The difficulty of this site is that it asks for two kinds of chemistry at once. Its surface is rich in arginine and lysine, which call for acidic partners, yet tryptophan and tyrosine side chains among them offer flat faces that favor nonpolar contact. A few aspartates interrupt the positive charge, so an acidic group that suits one spot may be repelled at the next. The target is a phage-Barnase-EndoU-ColicinE5/D-RelE like nuclease 3 domain-containing protein from Paenibacillus, and the binder is a small helical protein of 63 residues. Every structure and every outcome described here was computed, not measured in a laboratory.

Target sequence: MTSDRVIIGRVTEEVLSMLSLSYGEKEIVLWKDRIKYLDKHRADFSSDEAFEKHIKLIPQIIEKPDYVGLHPKGDSIQYIKRIDELMLVAVRISNNKNWAFRSSYPISQETFDTYIASGSVKRVDEDS

Starting binder sequence: MTEERRAEYEAVADSLYRLIGLLKEARAAETSPARRRELRRAIAEANELQDDVLDEYEEEREQ

Predicted starting complex, target first:
């Protein structure tokens, strides 16, 4: 068991189906070296406490997103959930056994509205 | 992967980290809507580039 990465979630059949992706379910790993670069987003939050809170909630955003989408380049899945901020989590699509966390940051309502208008994200249905 | 190659990836990712910070500071001080949009795009491009570098680094570690 390696300590250089951690499992933070899974790309479920439901999400794959919503996005018309022809893959089996994938575990999502966070490479620990990437954590320090998430700090670039600290100033985008209202406080350090808000940043820390939202970073700790990344697994929950993946598990129960409000919206999911496919990046226009088709190379990553975007999970979106309203916590205090409207948070986006990006997961890289690849031919690897596991898929990998890319980044997470708050997005503005304007950015979100653009994603909806372009059709790049879809609301996750609540009847499960 | 050699130590030298790992250091090269980290140096690029670290440089992009610093660039992104400077661009965000510049955008925060900018009042022109057009310049703010340009800075937003530059930040997005730098973020994408850093993510690409880190993706490649991680893929090489899988090898």
């Amino acid at each position: 068991m390696t300590s250089d990465r951690v499992i933070i979630g899974r790309v479920t059949e439901e999400v794959l189906s919503m996005l018309s992706l022809s893959y089996g379910e994938k575990e999502i790993v966070l490479w620990k070296d990437r954590i320090k670069y998430l700090d670039k987003h600290r100033a985008d939050f209202s406080s350090d406490e808000a940043f820390e809170k939202h970073i700790k909630l990344i697994p929950q955003i993946i598990e129960k997103p409000d919206y999911v989408g496919l990046h226009p380049k088709g190379d990553s899945i975007q999970y979106i959930k309203r916590i205090d901020e409207l948070m986006l989590v990006a997961v890289r699509i690849s031919n690897n056994k596991n898929w990998a966390f890319r980044s997470s940051y708050p997005i503005s309502q304007e950015t979100f509205d653009t994603y909806i208008a372009s059709g790049s994200v879809k609301r996750v249905d609540e009847d499960s | 992967m050699t130590e030298e190659r790992r250091a090269e990836y980290e140096a690029v990712a670290d440089s992009l980290y610093r660039l992104i910070g400077l661009l965000k500071e510049a955008r925060a001080a900018e009042t022109s809507p057009a310049r703010r949009r340009e800075l937003r795009r530059a930040i997005a491009e730098a973020n994408e580039l850093q993510d690409d570098v880190l993706d490649e680094y991680e893929e090489e570690r899988e090898q």

Two binder helices met the target. The first lay near the target's Tyr37 and Lys40. The second ran past its Arg34, Arg92 and Arg102 toward Trp31. The starting sequence was the first parent sequence.

The first candidate combined three substitutions: Asp14 to His in helix 1, and Asp55 to Glu and Glu58 to Gln in helix 2. Asp14 had paired with the target's Lys36 and hydrogen-bonded to its Tyr37. Asp55 had bridged the target's Arg34, Arg92 and Arg102, while Glu58 had paired with Arg34 and rested on Trp31. The candidate was predicted to bind far worse, and the parent sequence stayed. No reliable placement emerged, so its new contacts cannot be read. Loss of acidic charge at 14 and 58 may have contributed.

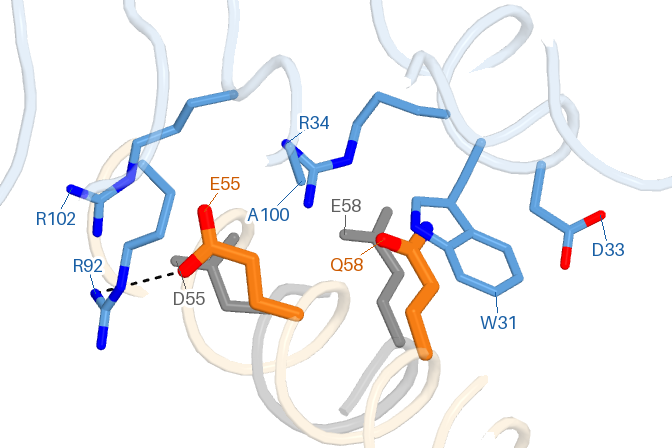
Asp55 to Glu and Glu58 to Gln near the target's Trp31, Arg34, Arg92 and Arg102, with the old side chains gray, the new ones orange and the target's residues blue. Only one of the repeated predictions is pictured each time, with dashes for its possible hydrogen bonds; the text goes by what most predictions agree on, which may be fewer bonds.

The next candidate carried Ala13 to Phe in helix 1 and Gln50 to Trp in helix 2. Both old residues had touched the target's Tyr37, and Gln50 had also hydrogen-bonded to its Lys40. The pair was computed to be highly unfavorable, and the parent sequence was kept. Again the model gave no dependable pose. Two large aromatic groups were perhaps too bulky here.

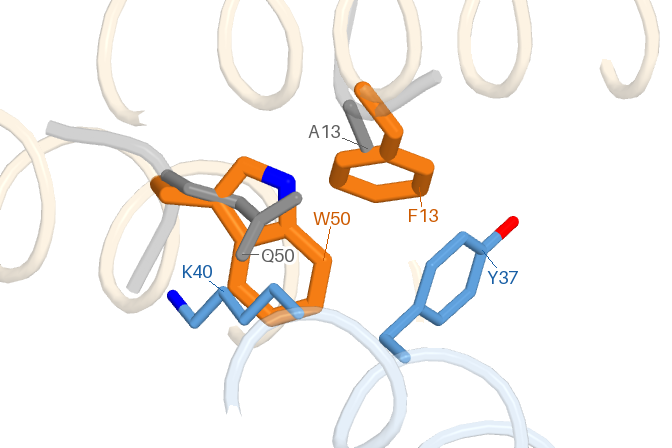
Ala13 to Phe and Gln50 to Trp beside the target's Tyr37 and Lys40.

Three substitutions followed together: Glu10 to His in helix 1, with Asn47 to His and Glu59 to Lys in helix 2. Glu10 had sat close to the target's Asp33, a like charge. Asn47 had hydrogen-bonded to Lys40, and Glu59 had paired with Arg92. This candidate was predicted to bind worse and was set aside. His10 hydrogen-bonded to Asp33, and His47 kept its bond to Lys40, but Lys59 made only slight contact with Arg92. Placing a positive charge near that arginine probably cost more than the histidines returned.

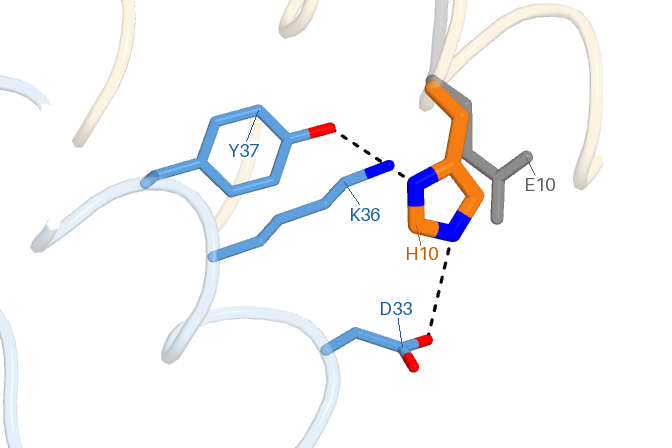
Glu10 to His near the target's Asp33, Lys36 and Tyr37.

Ala13 to Leu and Glu59 to Asn came next. In the parent sequence Ala13 touched the target's Tyr37 and Glu59 paired with its Arg92. The outcome was computed to be unfavorable, so neither substitution was carried forward. Leu13 still lay against Tyr37, and Asn59 hydrogen-bonded to Arg92 and Asn96. However, Asp14 lost its hydrogen bond to Tyr37, and Tyr57 lost one to Asp33. The neutral Asn59 may not have made up for the missing charge pair.

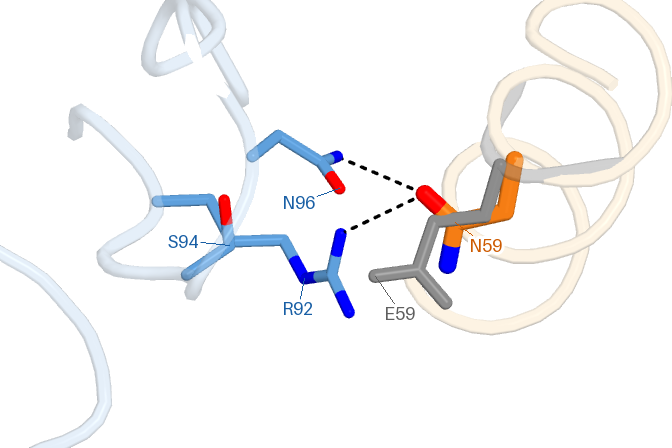
Glu59 to Asn near the target's Arg92, Ser94 and Asn96.

Another candidate joined Lys24 to Glu in helix 1 with Arg61 to Phe in helix 2. Lys24 had paired with the target's Asp44 and hydrogen-bonded to the backbone of Lys40. Arg61 had bridged Asp4 and Asp33 while lying against Trp31. Binding was predicted to be far worse, and the parent sequence remained. The complex could not be placed with confidence. A plausible reason is charge: Glu24 would face Asp44 with the same sign, and Phe61 could pair with neither aspartate.

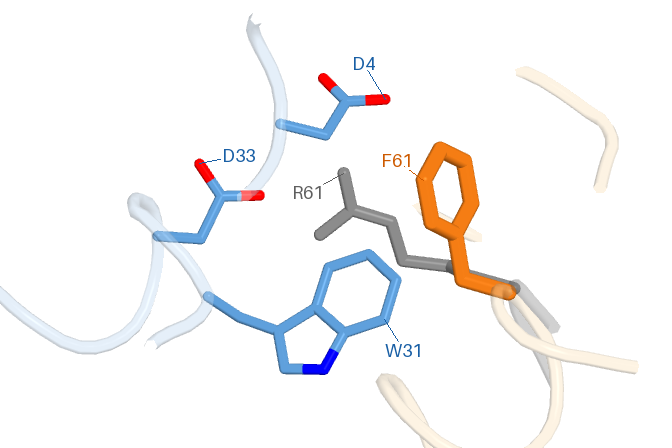
Arg61 to Phe near the target's Asp4, Trp31 and Asp33.

Tryptophan was then placed at two positions, Ala13 to Trp and Asn47 to Trp. Ala13 had touched the target's Tyr37, and Asn47 had hydrogen-bonded to its Lys40. The candidate was predicted to bind far worse and was dropped. Trp13 still contacted Tyr37, Trp47 covered Lys40 and His41, and Asp51 gained a salt bridge to Lys40. Asp14, though, lost its contacts with both Lys36 and Tyr37, perhaps because the added bulk disturbed the fit.

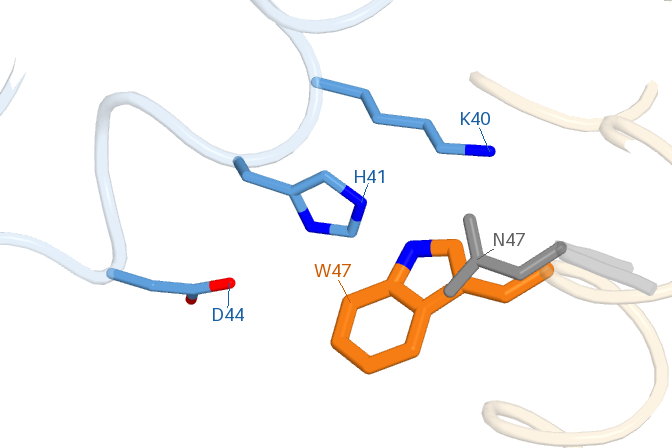
Asn47 to Trp near the target's Lys40, His41 and Asp44.

Glu10 to Thr and Glu58 to Ile were introduced together. Glu10 had been an acidic neighbor of the target's Asp33, and Glu58 had paired with Arg34 and rested on Trp31. This candidate was computed to be favorable and became the parent sequence. Thr10 made only marginal contact with Tyr37, while Ile58 kept its place on Trp31. Asp51 exchanged its salt bridge to Arg34 for a backbone hydrogen bond there, and formed salt bridges to Lys40 and Arg102. Relief of like charge at 10 and a nonpolar match to Trp31 at 58 probably both helped, but their shares cannot be separated.

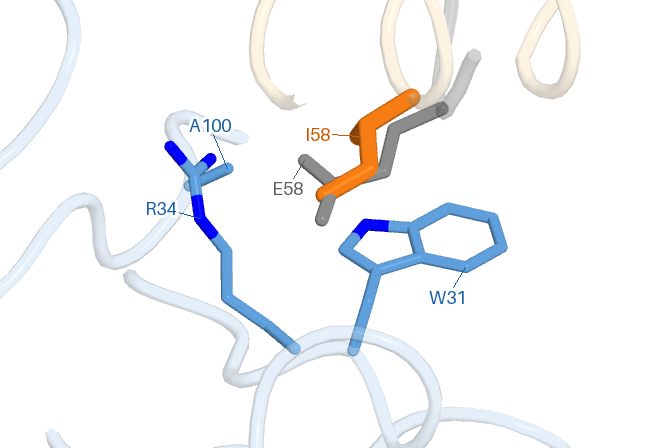
Glu58 to Ile near the target's Trp31, Arg34 and Ala100.

Tyr17 to Asp and Ile58 to Lys formed the following candidate. Tyr17 had covered the target's Tyr37, Asp39 and Lys40, and Ile58 had lain on Trp31. It was predicted to bind far worse, leaving the parent sequence unchanged. Asp17 gained a salt bridge to Lys40 but lost the broader contact. Lys58 stayed on Trp31 and paired with Asp33. Asn47 and Asp51 also lost contacts with Lys40. These new charge pairs apparently did not repay the nonpolar contact given up at 17.

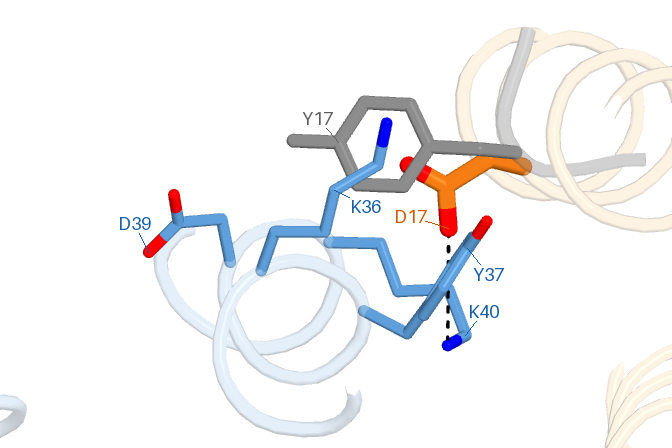
Tyr17 to Asp near the target's Lys36, Tyr37, Asp39 and Lys40.

The next set was Asp14 to Tyr, Lys24 to Leu and Arg61 to Ser. In the parent sequence, Asp14 paired with the target's Lys36, Lys24 with its Asp44, and Arg61 with its Asp4 and Asp33. The result was computed to be highly unfavorable, and all three were discarded. Tyr14 met Tyr37 only lightly, Leu24 did little more with Lys40 and Ala43, and Ser61 kept only the contact with Trp31. Losing three charged side chains, each with an opposite partner, is the likely reason.

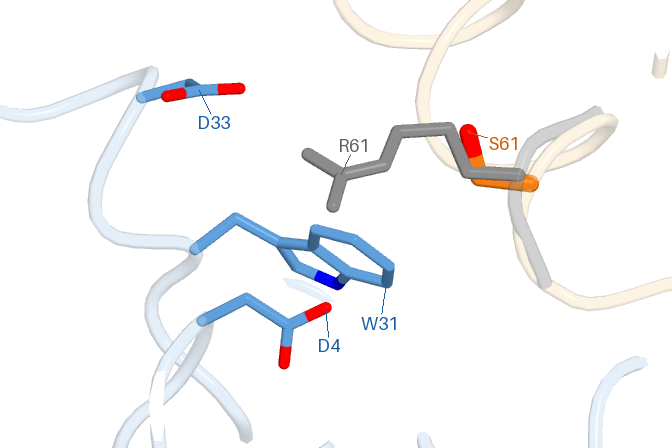
Arg61 to Ser near the target's Asp4, Trp31 and Asp33.

Two helix 2 substitutions, Glu48 to Ala and Asp51 to His, were tested next. Glu48 had paired with the target's Arg102 and contacted His71. Asp51 had bridged Lys40 and Arg102 and, through its backbone, hydrogen-bonded to Arg34. The candidate was predicted to bind far worse, so the parent sequence held. No trustworthy pose was obtained. Removing two acidic side chains from a basic patch probably weakened the match.

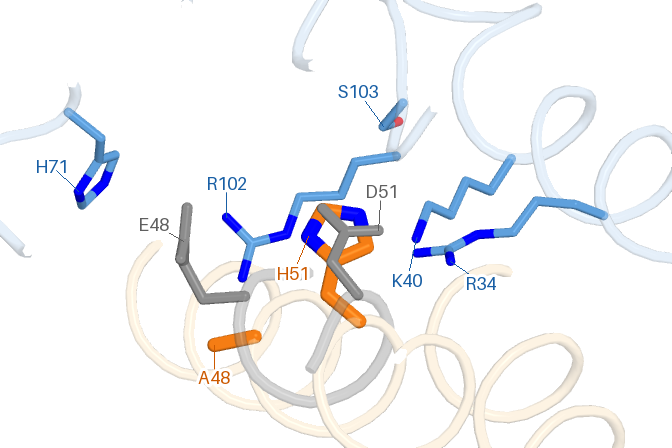
Glu48 to Ala and Asp51 to His near the target's Arg34, Lys40, His71 and Arg102.

A candidate with Ala13 to Leu, Tyr17 to Leu and Leu54 to Phe followed. Ala13 had touched the target's Tyr37; Tyr17 had covered Tyr37, Asp39 and Lys40; Leu54 had lain against Arg34 and Tyr37. This combination was predicted to bind far better and became the parent sequence. Leu13 kept Tyr37, Leu17 added Lys36 to its earlier contacts, and Phe54 added Asp33. Ile20 now reached Lys40 as well. Wider nonpolar contact around Tyr37 is a reasonable explanation, though it belongs to the trio and not to any one member.

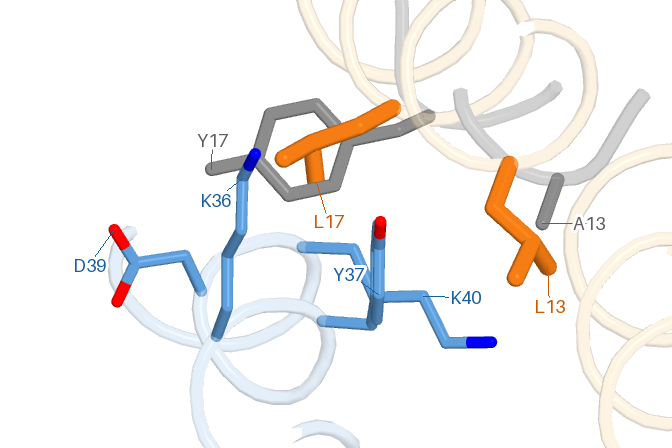
Ala13 to Leu and Tyr17 to Leu near the target's Lys36, Tyr37, Asp39 and Lys40.

Asp14 to Ser was then paired with Phe54 to Leu. Asp14 had held the target's Lys36 and Tyr37, and Phe54 had spanned Asp33, Arg34 and Tyr37. The outcome was computed to be highly unfavorable, and the parent sequence was retained. Ser14 found no lasting partner, and Leu54 lost Asp33. Tyr57 gained a hydrogen bond to Asp33, but Asp51 lost its salt bridge to Arg102. The missing charge at 14 and the smaller side chain at 54 may both have mattered.

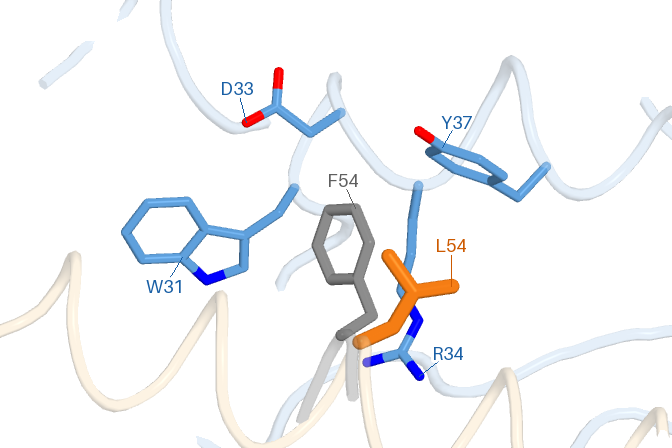
Phe54 to Leu near the target's Trp31, Asp33, Arg34 and Tyr37.

Aspartate next replaced two aromatic residues, Phe54 to Asp and Tyr57 to Asp. Phe54 had covered the target's Asp33, Arg34 and Tyr37, whereas Tyr57 had only grazed Asp33. Binding was predicted to be far worse, and neither substitution was kept. Asp54 paired with Arg34 and Arg92, and Asp57 with Arg34. Elsewhere, Lys24 lost its salt bridge to Asp44. The added salt bridges seemingly could not replace the nonpolar contact of Phe54.

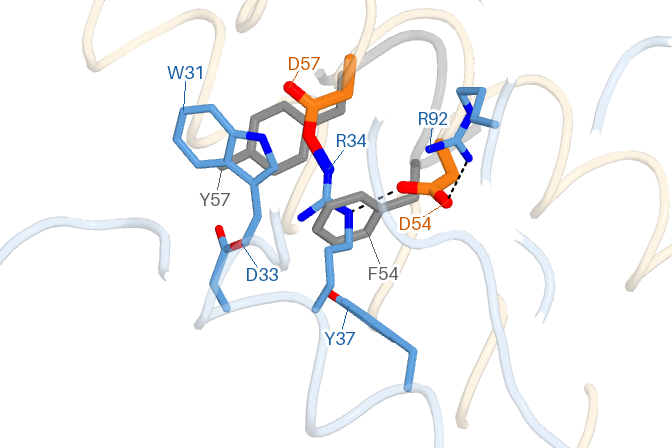
Phe54 to Asp and Tyr57 to Asp near the target's Asp33, Arg34, Tyr37 and Arg92.

Asn47 to Ser and Glu62 to Leu, both in helix 2, came together. Asn47 had contacted the target's Lys40, including through a backbone hydrogen bond. Glu62 had paired with Arg5 and lain against Trp31 and Asn96. The candidate was computed to be favorable and became the parent sequence. Ser47 kept the earlier contacts and added a side-chain hydrogen bond to Lys40. Leu62 gave up the charge pair but stayed on Trp31 and Asn96, where a nonpolar side chain plausibly suits the tryptophan.

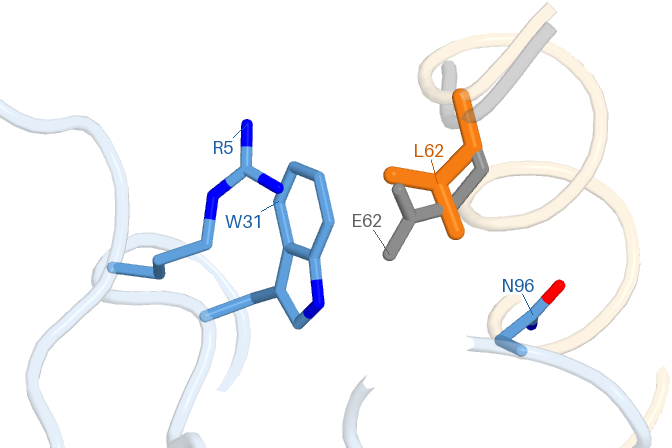
Glu62 to Leu near the target's Arg5, Trp31 and Asn96.

Leu17 to Arg and Asp55 to Thr were tried next. Leu17 had covered the target's Lys36, Tyr37, Asp39 and Lys40, and Asp55 had bridged Arg34, Arg92 and Arg102. This candidate was predicted to bind far worse, and the parent sequence stayed in place. Its pose was too uncertain to interpret. Arg17 would bring positive charge toward two lysines, and Thr55 would remove negative charge from among three arginines, so a charge mismatch is likely.

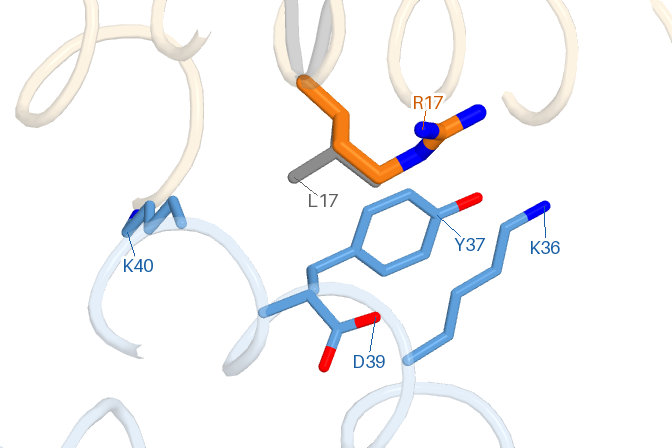
Leu17 to Arg, laid onto the earlier design's pose, near the target's Lys36, Tyr37, Asp39 and Lys40.

A further candidate held Leu17 to Met, Phe54 to Ile and Glu59 to Gln. Leu17 had reached the target's Lys36, Tyr37, Asp39 and Lys40; Phe54 had touched Asp33, Arg34 and Tyr37; Glu59 had paired with Arg92 and hydrogen-bonded to Asn96. It was computed to be highly unfavorable and was not adopted. Met17 lost Lys36, Ile54 lost Asp33, and Gln59 kept only Asn96. Salt bridges from Glu48 to Lys73 and from Asp51 to Arg102 also disappeared. The lost charge at 59 may explain part of the result, but the three effects cannot be divided.

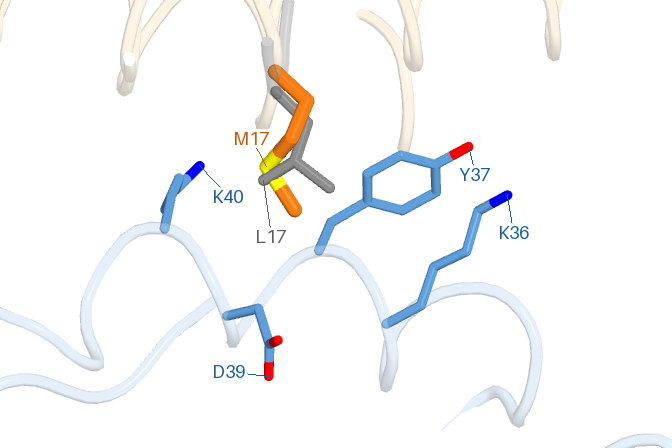
Leu17 to Met near the target's Lys36, Tyr37, Asp39 and Lys40.

The overall best was therefore the parent sequence that gained Ser47 and Leu62. It was predicted to bind far better than the starting sequence, with a confidently modelled interface.

Final binder sequence: MTEERRAEYTAVLDSLLRLIGLLKEARAAETSPARRRELRRAIAEASELQDDVFDEYIEERLQ

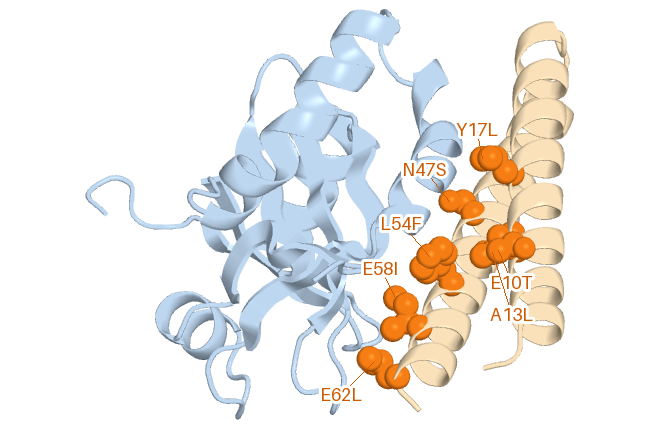
The whole final complex, with the target pale blue, the binder pale orange and the side chains that differ from the start shown as orange spheres.

The predictions favor a binder that keeps nonpolar and charged contacts in separate places. Around the target's Tyr37, they favor leucine at 17 and phenylalanine at 54; Asp, Arg and Met at 17, and Leu, Asp and Ile at 54, all appeared in losing candidates. Leucine at 13 is less certain, since it occurred in both a losing and a winning combination. Near Trp31, isoleucine at 58 and leucine at 62 look suitable.

The target's basic residues favor acidic partners: Asp14 for Lys36, Glu48 and Asp51 for Arg102, Asp55 for the three arginines, and Glu59 for Arg92. Its aspartates favor Lys24 and Arg61. Every tested replacement of these seven residues belonged to a losing candidate. At 47, a small polar serine is favored over histidine or tryptophan, and at 10 a neutral threonine avoids crowding Asp33 with like charge.

What to avoid, on this evidence, is exchanging nonpolar contact for an isolated salt bridge, reversing a matched charge, or forcing tryptophan in beside Tyr37 and Lys40. Because every candidate combined substitutions, these remain inferences about positions, not proven effects of single residues.